# An antibody Fv against a ketopantoate reductase C-terminal domain

A tryptophan stands on a helix of the target, with hydrophobic side chains on one side and a lysine on the other. The target is a ketopantoate reductase C-terminal domain-containing protein from Actinomycetota, and the sequence may be just one domain of it. All structures and effects here are computed, and none has been confirmed by experiment.

Target: MDSAGFGGIDSMREEQLRLMNEEINEVIRRRGDRGAAELVPGVEAVMRRYGVPEPATEGLIQWIDKAIASAETTGAG

Starting antibody: VH: DVQLKQSGSSLVQPSQSLSVTCTVSGFSLTSYGVHWVRQSPGKGLEWLGVIWSNGDTVYNAAFISRLSITKDNSKSQVFFKMNSLQARDTAIYYCARDPDPLKFSSTLDYWGQGTSVTVSS VL: DIQVTQTPSSLSASLGGKVTITCKTSQDLIINFAWYQHKPGKGPRLLIHYASDLHPGIPSRFSGSGSGRDYSFSISNLEPEDIATYYCLQNIFPLTFGGGTKLEIK

Here is the predicted structure of the unmutated complex.
Amino acid sequence: MDSAGFGGIDSMREEQLRLMNEEINEVIRRRGDRGAAELVPGVEAVMRRYGVPEPATEGLIQWIDKAIASAETTGAG
Amino acid sequence: DVQLKQSGSSLVQPSQSLSVTCTVSGFSLTSYGVHWVRQSPGKGLEWLGVIWSNGDTVYNAAFISRLSITKDNSKSQVFFKMNSLQARDTAIYYCARDPDPLKFSSTLDYWGQGTSVTVSS
Amino acid sequence: DIQVTQTPSSLSASLGGKVTITCKTSQDLIINFAWYQHKPGKGPRLLIHYASDLHPGIPSRFSGSGSGRDYSFSISNLEPEDIATYYCLQNIFPLTFGGGTKLEIK
């Protein structure tokens, strides 16, 4: 077995990150009237489930704002 | 000023390993991730992997068996190693900054100058 | 993996003109689609992120739009410095780039 730090033994898997992103997108789609600050706990819960360490809250709010705006322009709400 | 400076070009014989060092300035590796991307002749850009601020890595599945990305935060250096190079691995290799911490919204905002790698056939 | 199909592969246009480059993805995205300019001997330069937001310092004659599976990038008022290859990027792992569009200006 190759050791940690080579070949990705200790790395996160692409599939898990893809699935995390899909769950985060679903939080955005099911937001109802909630704004970005109200969605942060739900997005953080998904990230924790996938083993992603704590995000910077301001950056996360900004990202969610952009995702909401994009979802509203597509009508995918 | 954000900069990513890469170690110089190399000529590599088949089956040998490539090592590239990316030395960063203007930001801390404890706050940003670094990706590696290559461009081969006749192909576009191809993503290889990332190391994030906390040391977590993700590798492109096609390269995972022969690729290692590590870093030394105190030296502001990221180390790229790829084993078992063949002629098709001839490419320009780049490091690029990710405004981590989100790990799912990679933008690759600043790039190194590139390291030209030729694998003799 | 998400496939990204970029068209056209090459373009020729006149100074002062406008060009549009398109990328299509194999699945719907909500966020993060980016456009890069690449010149020989240099690393790629980020132009547009979040599909439509100009990166700081990028002139407003560059623009991006799109959502879902269809993304567009345009350059208006073409200048000689715009001679380059342009790439799109989708950032759901694994990250994938479009095949590139070489722009020539006559």
């Amino acid at each position: 077995m190759d050791s940690a730090g080579f070949g990705g033994i200790d790395s996160m898997r692409e599939e898990q990150l893809r699935l995390m992103n899909e769950e985060i997108n679903e939080v955005i789609r099911r937001r109802g009237d909630r704004g970005a600050a109200e969605l942060v706990p739900g997005v953080e819960a998904v990230m924790r489930r996938y083993g992603v360490p704590e995000p910077a809250t301001e950056g996360l709010i900004q990202w969610i704002d952009k995702a909401i705006a994009s979802a509203e322009t597509t009508g995918a709400g | 000023d954000v900069q990513l400076k890469q170690s110089g070009s190399s000529l590599v014989q088949p089956s040998q390993s490539l090592s590239v060092t990316c030395t960063v300035s203007g930001f801390s590796l404890t706050s940003y991730g670094v990706h590696w991307v290559r461009q081969s002749p006749g192909k576009g850009l191809e993503w290889l992997g990332v190391i994030w601020s906390n040391g977590d890595t993700v590798y492109n599945a096609a390269f995972i068996s022969r690729l290692s990305i590590t870093k030394d935060n105190s030296k502001s250096q990221v180390f790229f190693k790829m084993n078992s190079l063949q002629a098709r691995d001839t490419a320009i290799y780049y490091c690029a900054r990710d405004p981590d911490p989100l790990k799912f919204s990679s933008t690759l905002d600043y790039w190194g100058q590139g390291t030209s790698v030729t694998v003799s056939s | 993996d998400i496939q990204v199909t970029q068209t056209p592969s090459s373009l020729s246009a006149s100074l002062g003109g406008k060009v549009t480059i398109t990328c299509k993805t194999s699945q719907d995205l909500i966020i993060n689609f980016a456009w890069y300019q690449h010149k020989p001997g240099k690393g790629p330069r980020l132009l547009i992120h979040y599909a439509s937001d100009l990166h700081p310092g990028i002139p407003s004659r560059f623009s991006g739009s799109g959502s879902g599976r269809d993304y567009s990038f345009s350059i208006s008022n073409l200048e000689p410095e715009d001679i380059a290859t342009y790439y799109c990027l989708q950032n759901i792992f694994p990250l994938t780039f479009g095949g590139g569009t070489k722009l020539e200006i006559k």

HC and LC mark the antibody's heavy and light chains, each numbered sequentially as shown. Every variant is made from the current lead, the best design so far, and compared with it.

## Around the tryptophan

LC Asn32, in CDR-L1, only grazes that tryptophan, target Trp63. What does LC p.Asn32Gly do?

Prediction: The swap is harmful, and the model finds no reliable binding arrangement. So faint a contact hardly explains this, though glycine's flexibility may unsettle the loop.

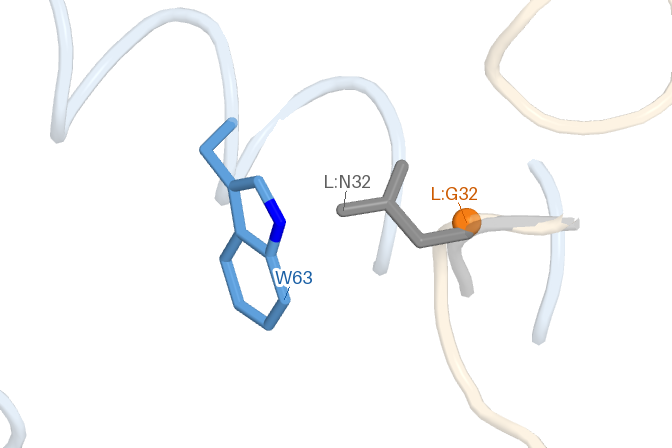
LC p.Asn32Gly is laid onto the earlier pose beside target Trp63, with the old side chain gray, the new one orange and target residues blue. The close-ups each come from a single predicted structure, whose polar contacts are dashed; the text counts only contacts that most of the models share.

HC Phe104, in CDR-H3, nestles among target Met20, Ile24, Met47, Leu60 and Trp63. How does a different ring fare, with HC p.Phe104His?

Prediction: The variant comes out behind, with no trustworthy pose. Histidine is smaller and more polar, probably a poor match for these greasy neighbors.

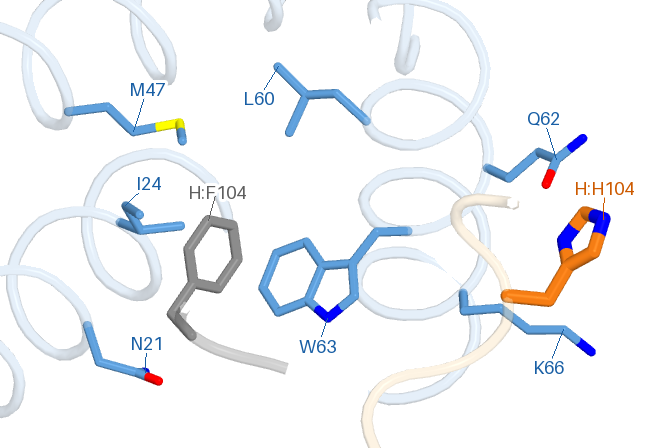
HC p.Phe104His is overlaid on the earlier pose near target Ile24, Met47, Leu60 and Trp63.

What happens when HC p.Phe104Asp puts a short acid among the same hydrophobic residues?

Prediction: Binding is expected to weaken, and the placement is again uncertain. Burying a charge without a partner is generally costly, and aspartate would leave much of the space empty.

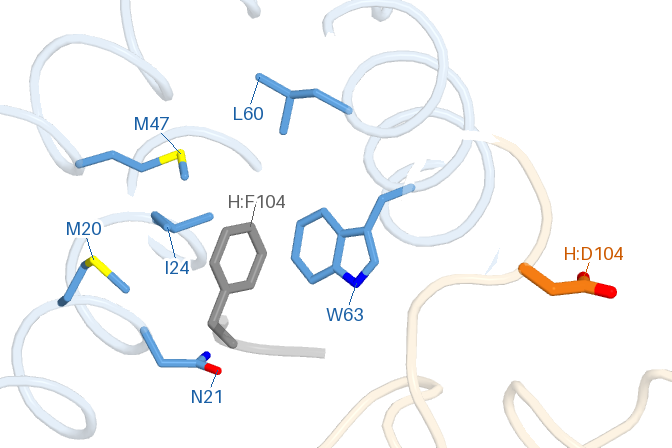
HC p.Phe104Asp is overlaid on the earlier pose among target Met20, Ile24, Met47, Leu60 and Trp63.

HC p.Phe104Tyr keeps the ring that fills this pocket and adds a hydroxyl. What follows?

Prediction: Modelled affinity decreases, and no convincing complex emerges. All three replacements add polarity, which suggests that the pocket prefers a purely nonpolar occupant.

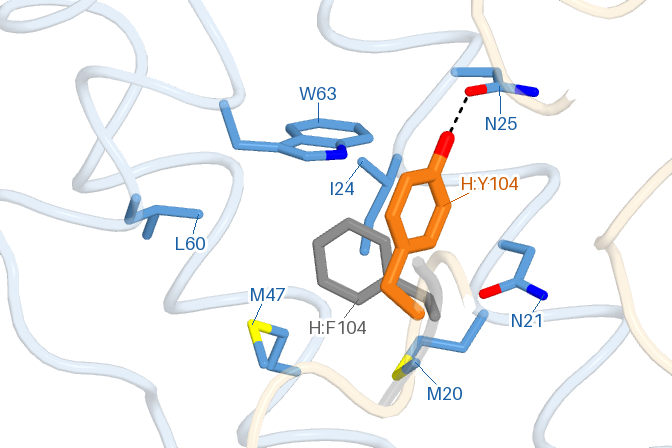
HC p.Phe104Tyr is shown with target Met20, Ile24, Met47, Leu60 and Trp63.

## Along the helix bearing target Leu17

LC Phe93, in CDR-L3, rests against target Leu17. What comes of LC p.Phe93Leu?

Prediction: The variant is less likely to bind, by the model, which cannot place it with confidence. Leucine is hydrophobic too, so the ring's size or flatness may matter. The starting design remains the current lead.

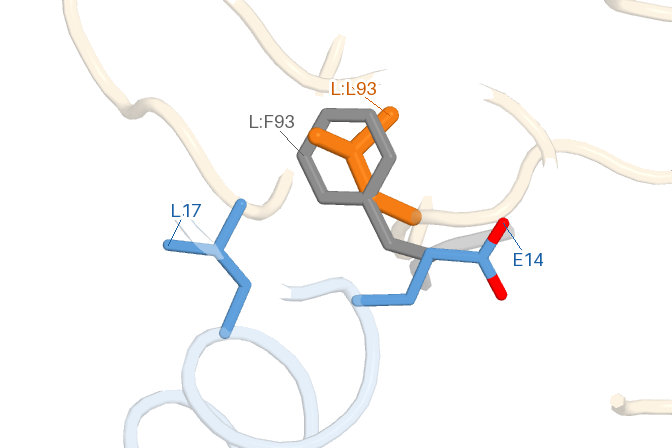
LC p.Phe93Leu is superimposed on the earlier pose near target Glu14 and Leu17.

HC Val58, in CDR-H2, touches target Glu14 and Leu17. How does HC p.Val58Thr, which trades a methyl for a hydroxyl, compare?

Prediction: It comes out ahead and becomes the current lead. Threonine keeps both contacts, while HC Ile64 loses its backbone hydrogen bond and packing with target Gly7, and HC Ser68 leaves target Phe6. These changes do not explain the gain, but a hydroxyl may suit a spot beside a glutamate.

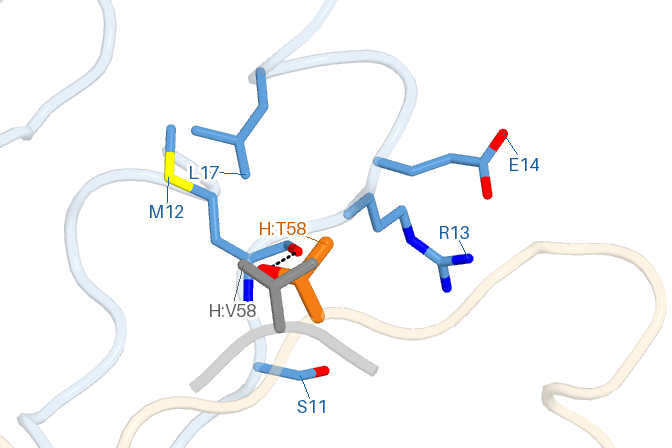
HC p.Val58Thr is shown with target Met12, Glu14 and Leu17.

LC Ile92, in CDR-L3, lies against target Arg18 and Asn21. What does threonine do here, in LC p.Ile92Thr?

Prediction: Computed affinity decreases sharply, and there is no dependable pose. The shorter side chain may give up packing that this design relies on, though no reliable structure confirms it.

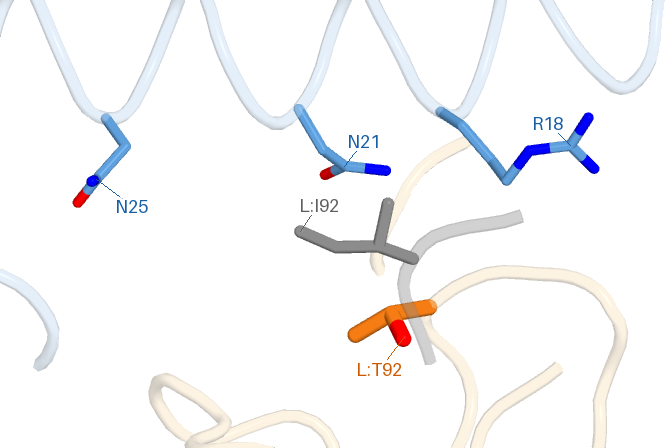
LC p.Ile92Thr is shown with target Arg18, Asn21 and Asn25.

## Beside the helix bearing target Trp63

LC Ile30, in CDR-L1, sits among target Asn25, Ile28 and Ala67. What is the effect of LC p.Ile30Tyr?

Prediction: The variant falls far behind, and the model settles on no clear arrangement. A long, rigid ring probably fits poorly where a compact side chain meets two helices.

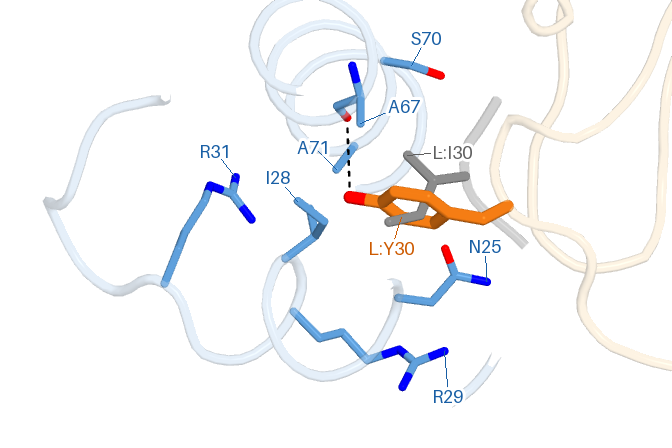
LC p.Ile30Tyr is shown with target Asn25, Ile28, Arg29 and Ala67.

HC Leu102, in CDR-H3, contacts target Pro55 and Trp63. What does a ring do at this position, in HC p.Leu102Phe?

Prediction: The variant is expected to bind more tightly and takes over as the current lead. Phenylalanine lies against target Pro55, Gly59 and Leu60. Glycine has no side chain, so it plausibly leaves a flat patch that the ring can cover.

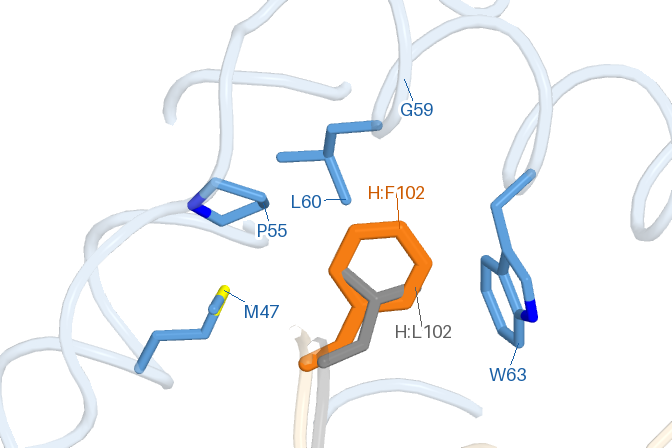
HC p.Leu102Phe is shown with target Pro55, Gly59, Leu60 and Trp63.

LC Asp53, in CDR-L2, forms a salt bridge with target Lys66. How does LC p.Asp53Thr fare?

Prediction: The swap is harmful. Threonine only brushes the lysine, and a new hydrogen bond from the LC Ile30 backbone to target Ser70 apparently cannot make up for the missing charge pair.

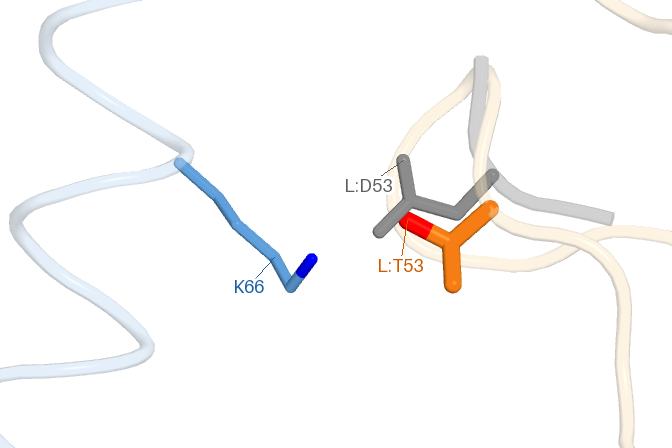
LC p.Asp53Thr is shown with target Lys66.

## The CDR-L3 and CDR-H3 loops

LC Ile92 still touches target Arg18 and Asn21, but the current lead now carries HC Phe102. What does LC p.Ile92Thr do in this setting?

Prediction: It is harmless, ranking about level, and is not carried forward. Threonine keeps target Asn21 but loses Arg18. Elsewhere, HC Trp52 parts from target Leu17, and HC Phe104 from target Asn21. The same swap was very costly earlier, so perhaps HC Phe102 helps the interface tolerate it.

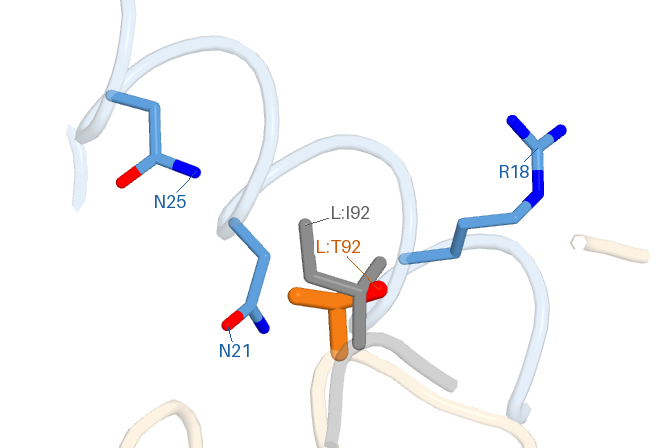
LC p.Ile92Thr is shown beside target Arg18, Asn21 and Asn25.

HC Ser105, in CDR-H3, touches target Trp63 and hydrogen-bonds to it. What results from HC p.Ser105Leu?

Prediction: The variant is much less likely to bind, by the model, and its position is unresolved. Leucine cannot make the hydroxyl's hydrogen bond and may crowd the tryptophan.

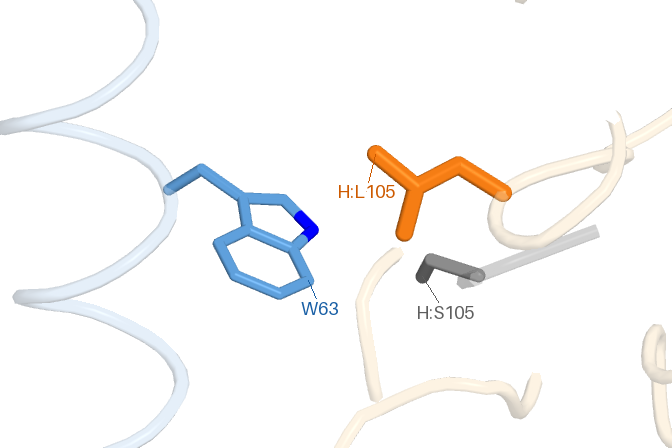
HC p.Ser105Leu is shown with target Trp63.

What if HC p.Ser105Phe replaces that serine's bond to target Trp63 with an aromatic neighbor?

Prediction: It is expected to bind far more weakly. The ring meets target Leu60 and Trp63, but the hydrogen bond is gone and the antibody shifts on the target. Both replacements point to a need for something small and polar, although they cannot separate size from bonding.

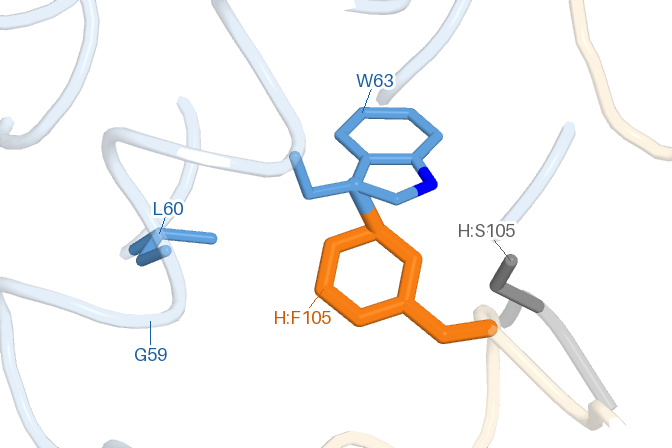
HC p.Ser105Phe is shown with target Gly59, Leu60 and Trp63.

HC Lys103, in CDR-H3, leans on Val52 in a target loop. What does HC p.Lys103Arg change?

Prediction: The swap is helpful, and this variant becomes the current lead. Arginine touches the same valine, so the contacts leave the gain unexplained. Its broad, flat tip may simply sit better against the loop.

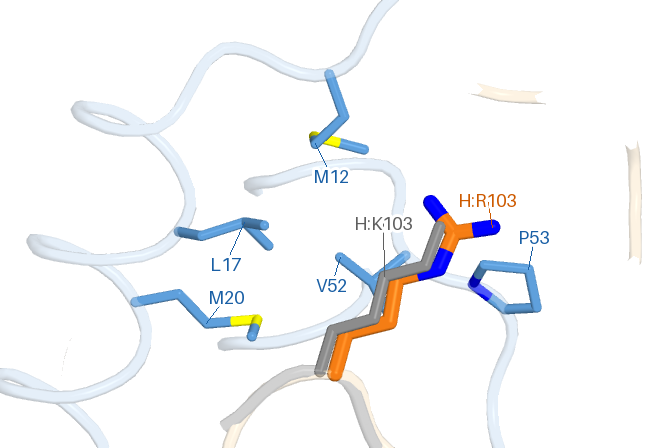
HC p.Lys103Arg is shown with target Met20, Val52 and Pro53.

## CDR-H2 and the target's N-terminal loop

In the current lead, HC Thr58 touches target Met12, Glu14 and Leu17, and now also hydrogen-bonds to the Met12 backbone. How does HC p.Thr58Ile compare?

Prediction: It comes out far behind. Isoleucine keeps those neighbors and adds target Arg13, but the hydrogen bond disappears. HC Arg103 gains target Pro53, while HC Trp52 loses target Leu17. Valine and isoleucine both trail threonine here, which suggests that the hydroxyl is worth more than extra packing.

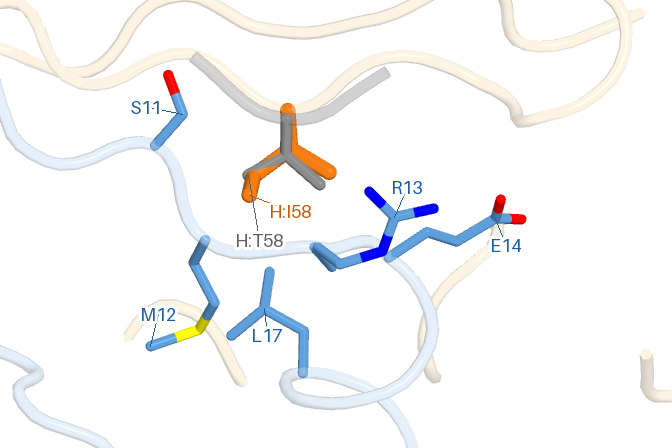
HC p.Thr58Ile is shown with target Met12, Arg13, Glu14 and Leu17.

HC Thr57, next door, hydrogen-bonds to target Ser11 and pairs backbone to backbone with target Met12. What about HC p.Thr57Ile?

Prediction: Computed affinity is essentially unchanged, and the current lead stays. The bond to the serine goes, while the backbone pairing survives. This threonine probably contributes mainly through its main chain.

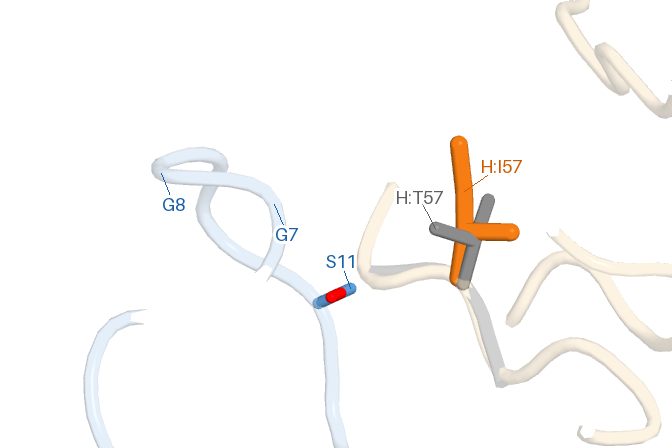
HC p.Thr57Ile is shown with target Gly7, Gly8 and Ser11.

## The whole interface

The best design overall carries HC p.Val58Thr/p.Leu102Phe/p.Lys103Arg and an unchanged LC. It comes out far ahead of the start in the prediction, with a confidently modelled interface.

Final antibody: VH: DVQLKQSGSSLVQPSQSLSVTCTVSGFSLTSYGVHWVRQSPGKGLEWLGVIWSNGDTTYNAAFISRLSITKDNSKSQVFFKMNSLQARDTAIYYCARDPDPFRFSSTLDYWGQGTSVTVSS VL: DIQVTQTPSSLSASLGGKVTITCKTSQDLIINFAWYQHKPGKGPRLLIHYASDLHPGIPSRFSGSGSGRDYSFSISNLEPEDIATYYCLQNIFPLTFGGGTKLEIK

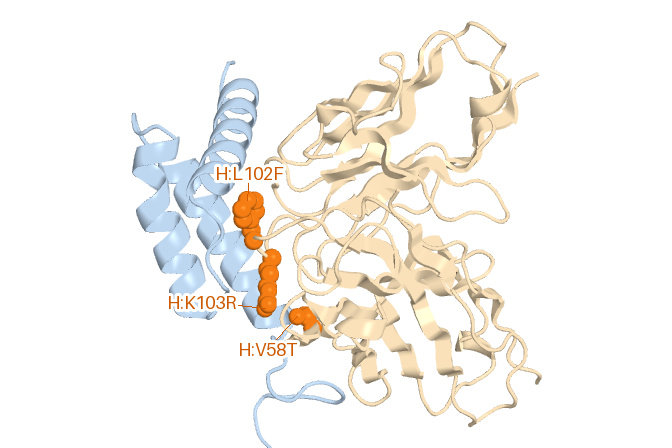
The whole final complex shows the target in pale blue and the antibody in pale orange, with side chains that differ from the start as orange spheres.

The predictions favor an interface built around target Trp63, with CDR-H3 at its center. They prefer phenylalanine at HC 104 in the hydrophobic pocket, another at HC 102 over target Pro55 and Gly59, arginine at HC 103 against target Val52, and a small hydrogen-bonding serine at HC 105.

Around that center, the model favors threonine at HC 58 by the target Met12 backbone, aspartate at LC 53 opposite target Lys66, compact isoleucine at LC 30 and an aromatic ring at LC 93 against target Leu17. HC 57 tolerates isoleucine, whereas LC 92 tolerates threonine in only one of the settings tried, making isoleucine the safer choice there.

The changes to avoid, by these predictions, are polar groups at HC 104, bulky nonpolar side chains at HC 105, tyrosine at LC 30, glycine at LC 32, and losing the charge at LC 53 or the hydroxyl at HC 58.